User: The target is the bacterial small ribosomal subunit protein uS15, and the binder is a nanobody.

Target sequence: MLKKEEKEQIIKLAQMHEKDTGSSGVQFLLLTAKINSLEDHVKKHKKDKQTQRTLLKLYAKRRKLRKYLIENYPEIYTKIRELL

Starting nanobody: QVQLQESGGGLEQAGDSLRLSCAASGLPLSLSEMGWFRQAPGKEREFVAYISYTGGSTYYTNSVKGRFTISRDNAKNTVYLQMNSLKPEDTAVYYCARLRKGGNYRDEGDYNYWGQGTQVTVSS

Structure prediction before any mutation:
């Protein structure tokens, strides 16, 4: 769903922090972009139940990752939140 | 830091076409819903067009439907406004803007980042 260029833009944004391992902040932003893309898809394809189920799983994954970032890297989460 | 930069404005004659671009930096547009607004001299800024994260949904103000097309290229981090069949009443400064999460696309107060604007002038 995300193109190589879109992923690279997100990775570059996340790499501006030395303390961030890059993986957790990058994962959160990439997951958010994937969720946004699937939400657009579901709006146009309202009977696609497999994608709807996939979205529910991704929301749960993002909720766990948000909690992890808040608890372990709050300064990074604050910056990410400004972009959302 | 997030910046939006419009370009492509100019002087056109009625009936002509013009394409505006909005380049974003500091923000991947895959994370953004976007809109175009315009402000004619002495008037309030008004909603023109909206585009969802991937372009799956677009909405337009009535006066531009069928003439203007909003589009996006997330790989180039750019949003476009194709303006066909221009009319003198389209004369305005055009702004691109980023809609905050959960915002109403018609409400300019729900946009949290704005470009500086590009002038479009249409003569008869």
């Amino acid at each position: 769903m995300l193109k190589k260029e879109e992923k690279e833009q997100i990775i570059k944004l996340a790499q501006m922090h030395e303390k961030d391992t890059g993986s957790s902040g990058v994962q959160f932003l990439l997951l958010t972009a994937k969720i946004n893309s699937l939400e657009d898809h579901v709006k146009k394809h309202k009977k696609d139940k497999q994608t709807q189920r996939t979205l529910l799983k991704l929301y749960a994954k993002r909720r766990k990752l948000r909690k992890y970032l808040i608890e372990n890297y709050p300064e990074i989460y604050t910056k990410i939140r400004e972009l959302l | 830091q997030v910046q939006l930069q419009e370009s492509g404005g100019g002087l056109e004659q009625a009936g002509d076409s013009l394409r505006l671009s909005c380049a974003a930096s500091g923000l991947p547009l895959s994370l953004s819903e976007m809109g175009w607004f315009r402000q004619a001299p002495g008037k309030e800024r008004e909603f023109v067009a909206y585009i969802s994260y991937t372009g799956g949904s677009t909405y337009y103000t009535n006066s531009v439907k069928g003439r203007f097309t909003i589009s996006r290229d997330n790989a180039k981090n750019t949003v476009y406004l194709q303006m066909n069949s221009l009319k003198p009443e389209d004369t305005a400064v055009y702004y691109c803007a980023r809609l905050r999460k959960g915002g109403n696309y018609r409400d300019e107060g729900d946009y949290n980042y704005w470009g500086q604007g590009t002038q479009v002038t249409v003569s008869s």

Where is the site?

Model: It is a mostly helical surface including target E6, Q9, I10, A33, N36 and D40, plus the chain's end at L83 and L84. All structures and outcomes here are computed predictions, not measurements. Nanobody positions are numbered sequentially, not by an antibody scheme.

User: The first step swaps the binder's L to Y at position 31, in CDR1. What happens?

Model: It is predicted to be severely damaging. L31 rests against target T32 and A33, whereas the tyrosine variant cannot be placed reliably. The spot may be too tight for a ring. Leucine stays.

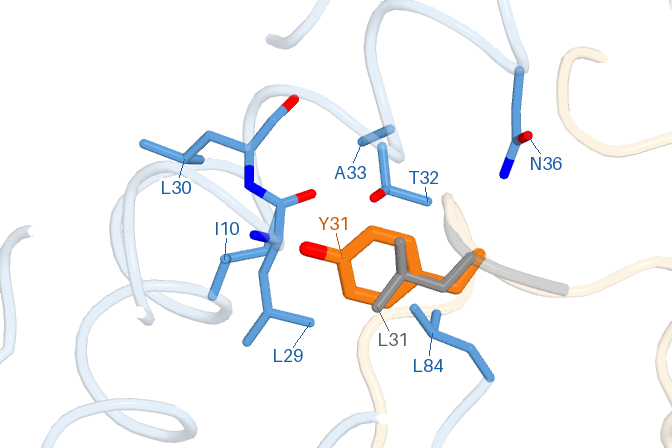
L to Y at position 31 near target T32 and A33, with the old side chain gray, the new one orange and target residues blue. The close-ups each come from a single predicted structure, whose polar contacts are dashed; the text counts only contacts that most of the models share.

User: And G to D at position 26, also in CDR1?

Model: The prediction is neutral. Both residues only graze target L13 and L83. Binder Y53 gains contact with target D40 while P28 loses target Q9, and the swap is not kept.

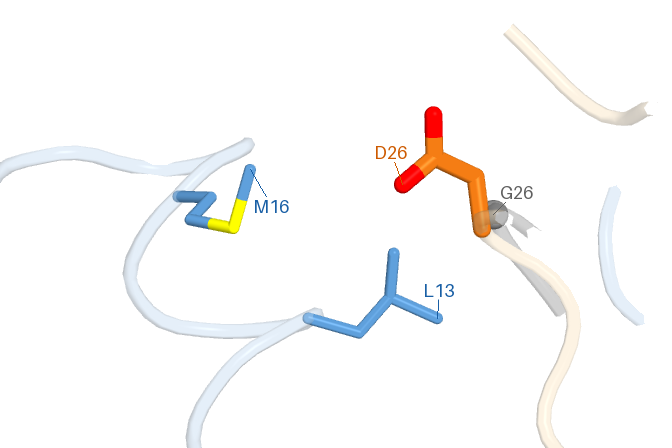
G to D at position 26, with target L13 and M16.

User: What about T to Y at position 54, in CDR2?

Model: This is predicted to boost binding and becomes the best design so far. Threonine's side-chain hydrogen bond to target D40 goes, but tyrosine keeps the backbone bond and the packing against S37 and D40. It also reaches target N36 and E6, hydrogen-bonding to the latter, so its length probably helps. Among other shifts, the backbones of binder G55 and G56 now bond to D40, while binder N74 and Y113 lose bonds to target E6 and E82.

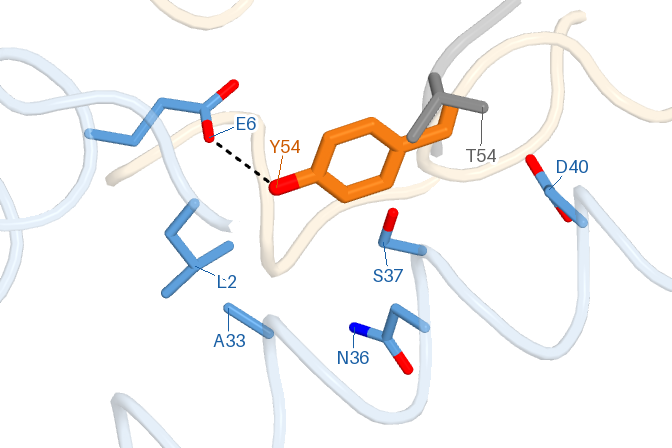
T to Y at position 54, with target E6, N36, S37 and D40.

User: Next door, Y to R at position 53?

Model: Binding is predicted to diminish sharply, so tyrosine stays. Arginine still lies against target N36 but loses the backbone hydrogen bond to D40. That loss need not be the cause, as a flat ring may simply suit this surface better than a flexible, charged chain.

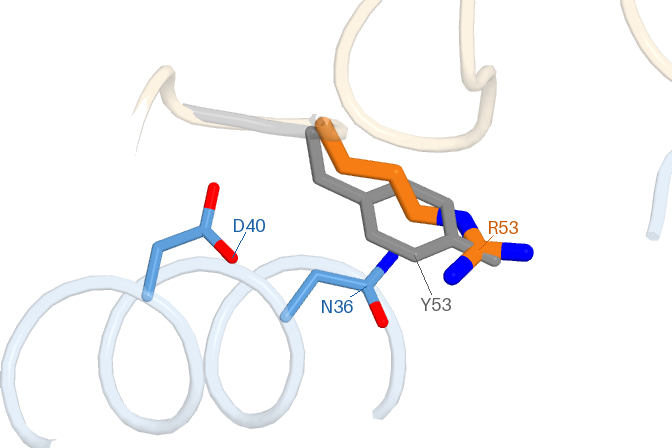
Y to R at position 53, with target N36 and D40.

User: How about S to V at position 30, Y to S at position 54 and R to Y at position 106 together?

Model: The combination is predicted to be strongly deleterious and is dropped. V30 meets target L2, E6 and I10 but lacks serine's backbone bond to N36. S54 bonds to target D40 yet gives up the ring's packing and the E6 bond. Position 106, in CDR3, has no lasting contact either way. Losing the ring plausibly hurts, though no swap is isolated.

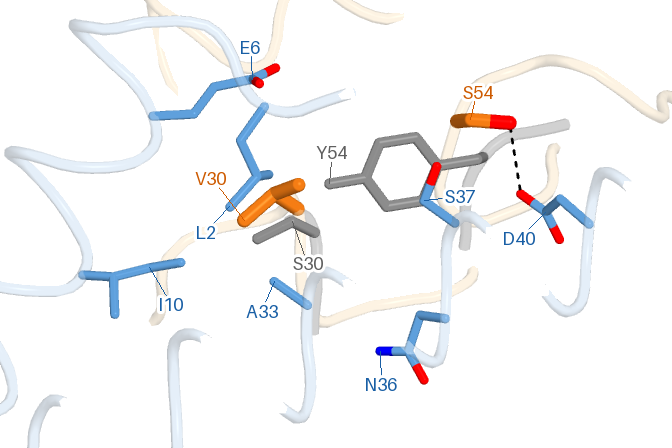
Y to S at position 54 and S to V at position 30, with target E6, I10, N36 and D40.

User: What does R to K at position 98, in CDR3, do?

Model: It is predicted to be beneficial and is carried forward. Like arginine, lysine hydrogen-bonds to the backbone of target L83 and L84. It loses packing against L84, while binder L27 gains contact with L83. Perhaps the slimmer side chain lets the loops settle around the target's end.

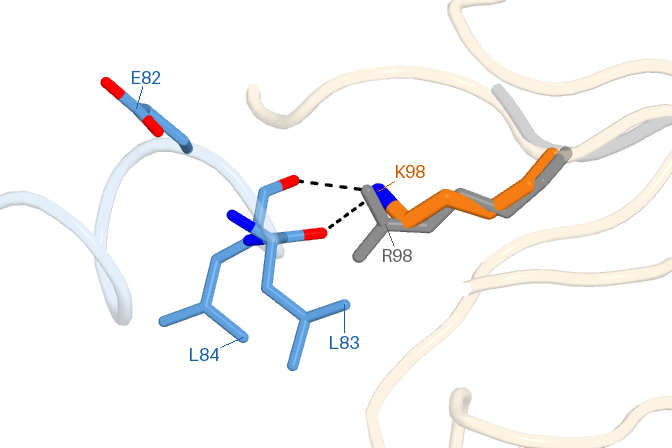
R to K at position 98, with target E82, L83 and L84.

User: The next step combines G to R at position 26, Y to F at position 53 and N to H at position 112. How does it fare?

Model: The set is predicted to be advantageous, making it the best design so far. R26 reaches target M16, which glycine does not. F53 stays against target N36 without the backbone bond to D40. In CDR3, H112 brushes target E82, as asparagine does, plus L83 and L84. Binder K98 now packs against L84, and Y113 regains its bond to the E82 backbone. No single swap can take the credit.

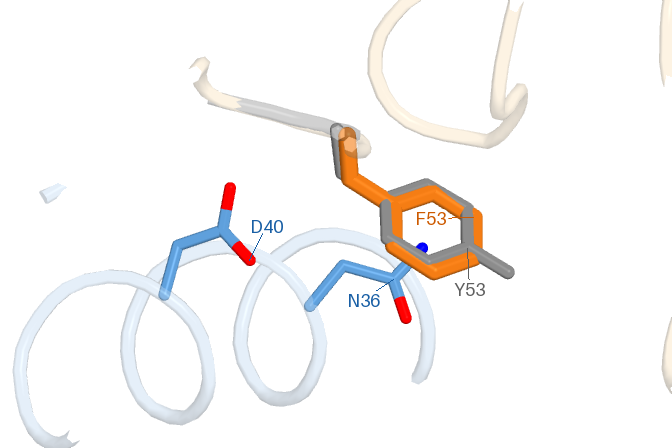
Y to F at position 53, with target N36 and D40.

User: And P to Y at position 28, in CDR1?

Model: That is predicted to be highly damaging. Proline nestles against target Q9, I10 and L13, whereas tyrosine finds no stable contact. Binder L31 also loses target I10, and S57 its bond to target K43. Proline stays; its compact, rigid ring probably shapes the loop as well as fitting the helix.

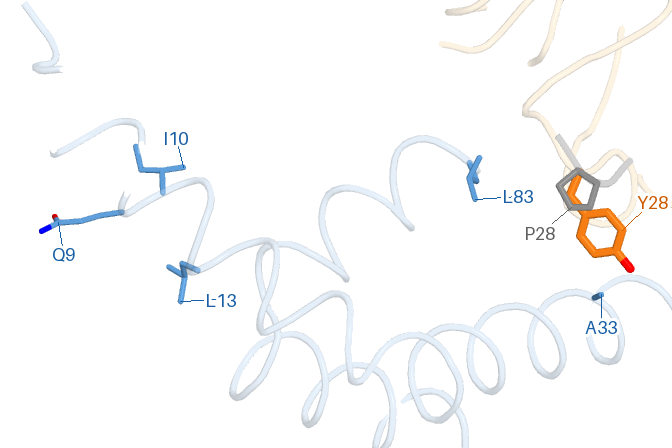
P to Y at position 28, with target Q9, I10 and L13.

User: What about K to R at position 101, in CDR3?

Model: The swap is predicted to be tolerated, without gain, so lysine remains. Both make a backbone-to-backbone bond with target L84, which needs no particular side chain. Lysine sits near the like charges of target R62 and R66, and arginine is still near R62.

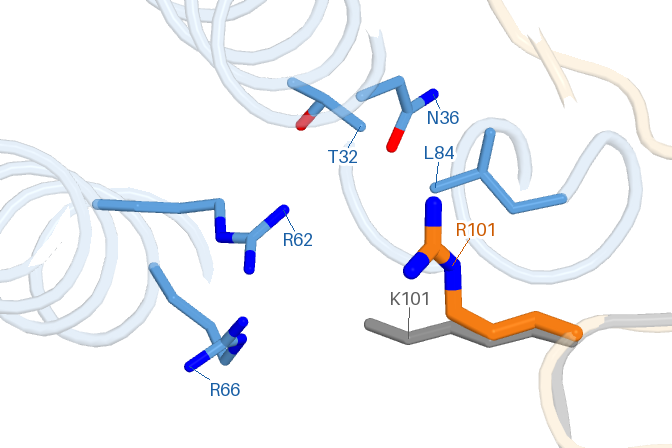
K to R at position 101, with target R62, R66 and L84.

User: What of L to F at position 31, S to Y at position 52 and R to L at position 100 together?

Model: They are predicted to diminish binding greatly, and none is kept. Beforehand, L31 sits among target I10, L29, T32, A33 and L84, S52 hydrogen-bonds to target D40, and R100 skims L84. Afterwards, no dependable arrangement emerges. Crowding by the new rings is plausible, but the effects cannot be separated.

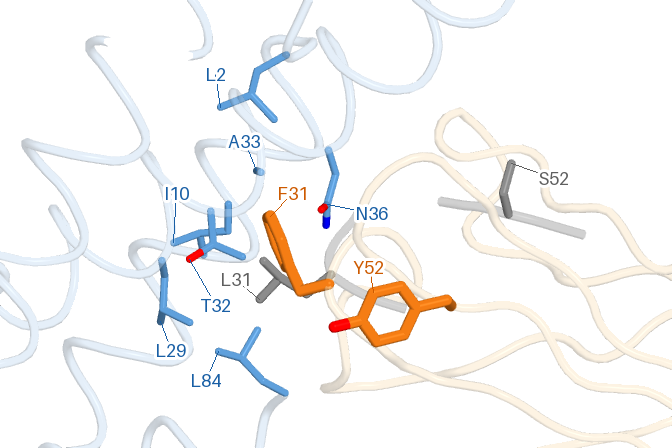
L to F at position 31 and S to Y at position 52, with target I10, L29, T32, A33 and N36.

User: And R to Y at position 26?

Model: A neutral result is predicted, and arginine stays. Either side chain leans on target M16, suggesting that this contact does not need a charge.

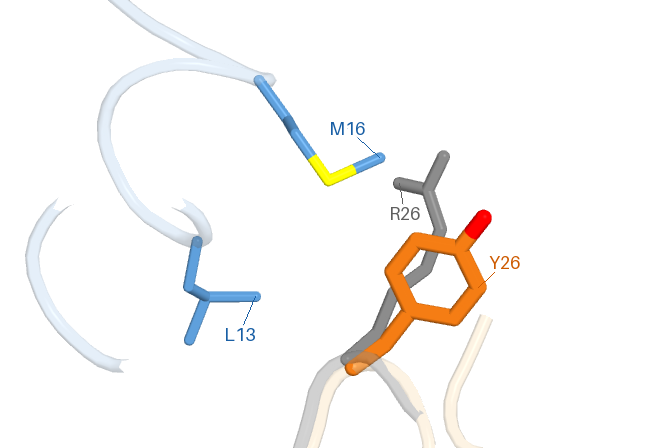
R to Y at position 26, with target L13 and M16.

User: How about combining R to N at position 26, Y to R at position 54 and K to D at position 98?

Model: This is predicted to be severely deleterious and is discarded. The old residues engage target M16, the E6 and D40 region, and the chain's end, respectively; the variant's placement is too uncertain to assign contacts. Aspartate cannot donate lysine's hydrogen bonds, which may matter, but any of the swaps could contribute.

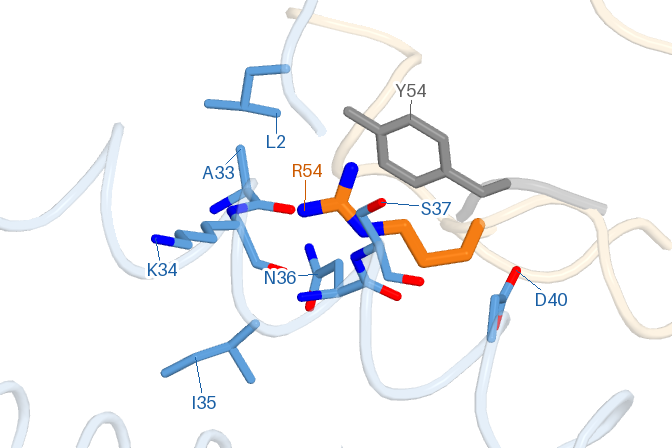
Y to R at position 54, with the variant overlaid on the earlier design's pose, near target N36, S37 and D40.

User: What does R to L at position 100, in CDR3, do alone?

Model: It is predicted to diminish binding, though less than the earlier combination containing it. Both residues scarcely reach target L84, so direct contacts do not explain this. Binder L27 loses target L83, hinting at an indirect effect. Arginine is retained.

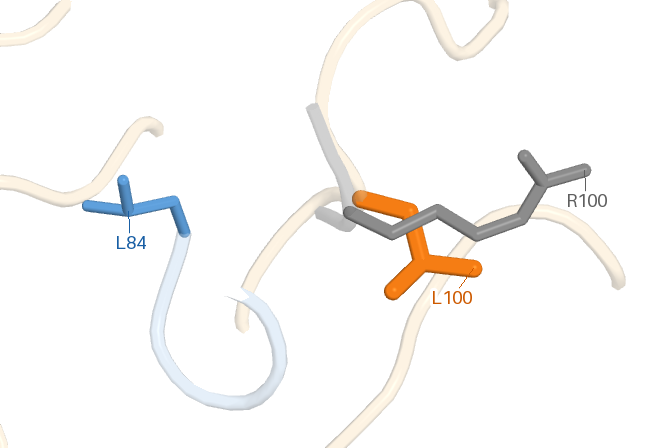
R to L at position 100, with target L84.

User: And R to H at position 100?

Model: Histidine is predicted to be neutral and is not adopted. It too only grazes target L84. Taken with leucine, this suggests a preference for polar residues here.

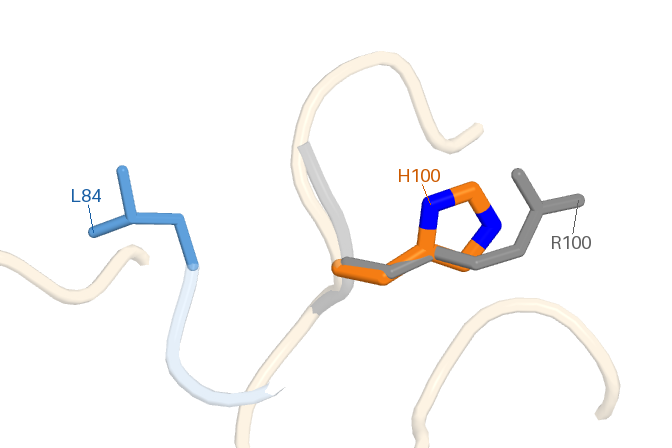
R to H at position 100, with target L84.

User: What about S to E at position 30, in CDR1?

Model: The predicted effect is very damaging, so serine stays. Its backbone bonds to target N36, while the glutamate variant has no trustworthy placement. A longer, acidic side chain may crowd the site or repel target E6.

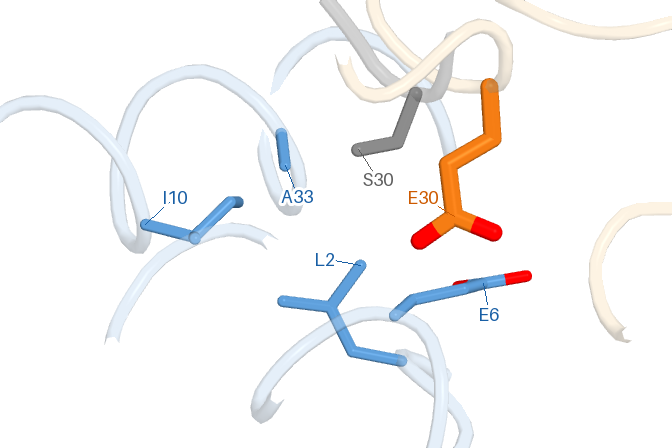
S to E at position 30, with the variant overlaid on the earlier design's pose, near target L2, E6, I10 and A33.

User: And F to Y at position 53?

Model: Reverting is predicted to be neutral, and phenylalanine remains. Both rings lie against target N36. Tyrosine restores the backbone bond to D40 without evident benefit, so the ring probably matters more than that bond. This also suggests the earlier gain comes from position 26, position 112 or both.

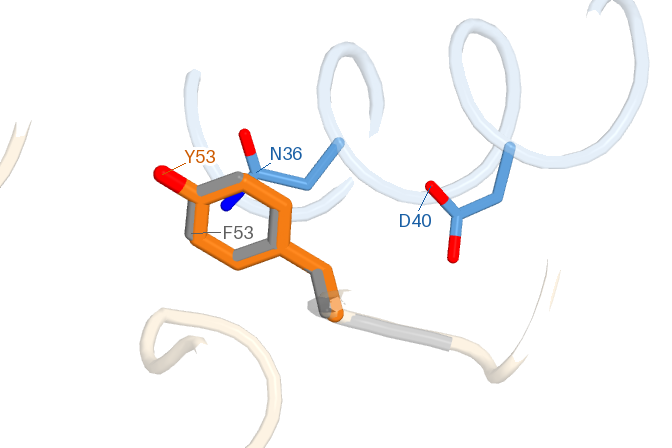
F to Y at position 53, with target N36 and D40.

User: Which design is best overall?

Model: It carries G to R at position 26, Y to F at position 53, T to Y at position 54, R to K at position 98 and N to H at position 112. It is predicted to be far better than the start, with a confidently modelled interface.

Final sequence: QVQLQESGGGLEQAGDSLRLSCAASRLPLSLSEMGWFRQAPGKEREFVAYISFYGGSTYYTNSVKGRFTISRDNAKNTVYLQMNSLKPEDTAVYYCAKLRKGGNYRDEGDYHYWGQGTQVTVSS

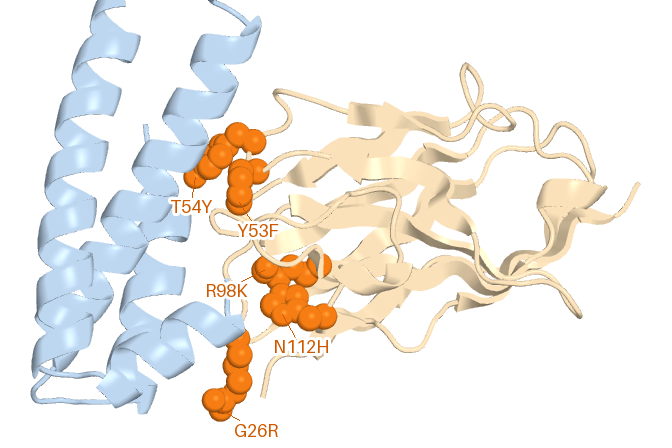
The whole final complex, with the target pale blue, the binder pale orange and side chains that differ from the start as orange spheres.

User: What does this target want from a binder?

Model: The predictions favor a compact CDR1: proline at 28 against target Q9, I10 and L13, a small serine at 30, and leucine at 31 in the largely hydrophobic patch around target A33. In CDR2, they favor an aromatic ring at 53 on target N36 and tyrosine at 54 spanning target E6 and D40, with S52 and the loop's backbone bonding to D40. In CDR3, lysine at 98 suits the backbone of target L83 and L84.

Binder position 26 appears permissive, 101 accepts lysine or arginine, and 100 seems best kept polar. The predictions argue against bulky rings at 28 or 31, glutamate at 30, arginine at 53 and leucine at 100.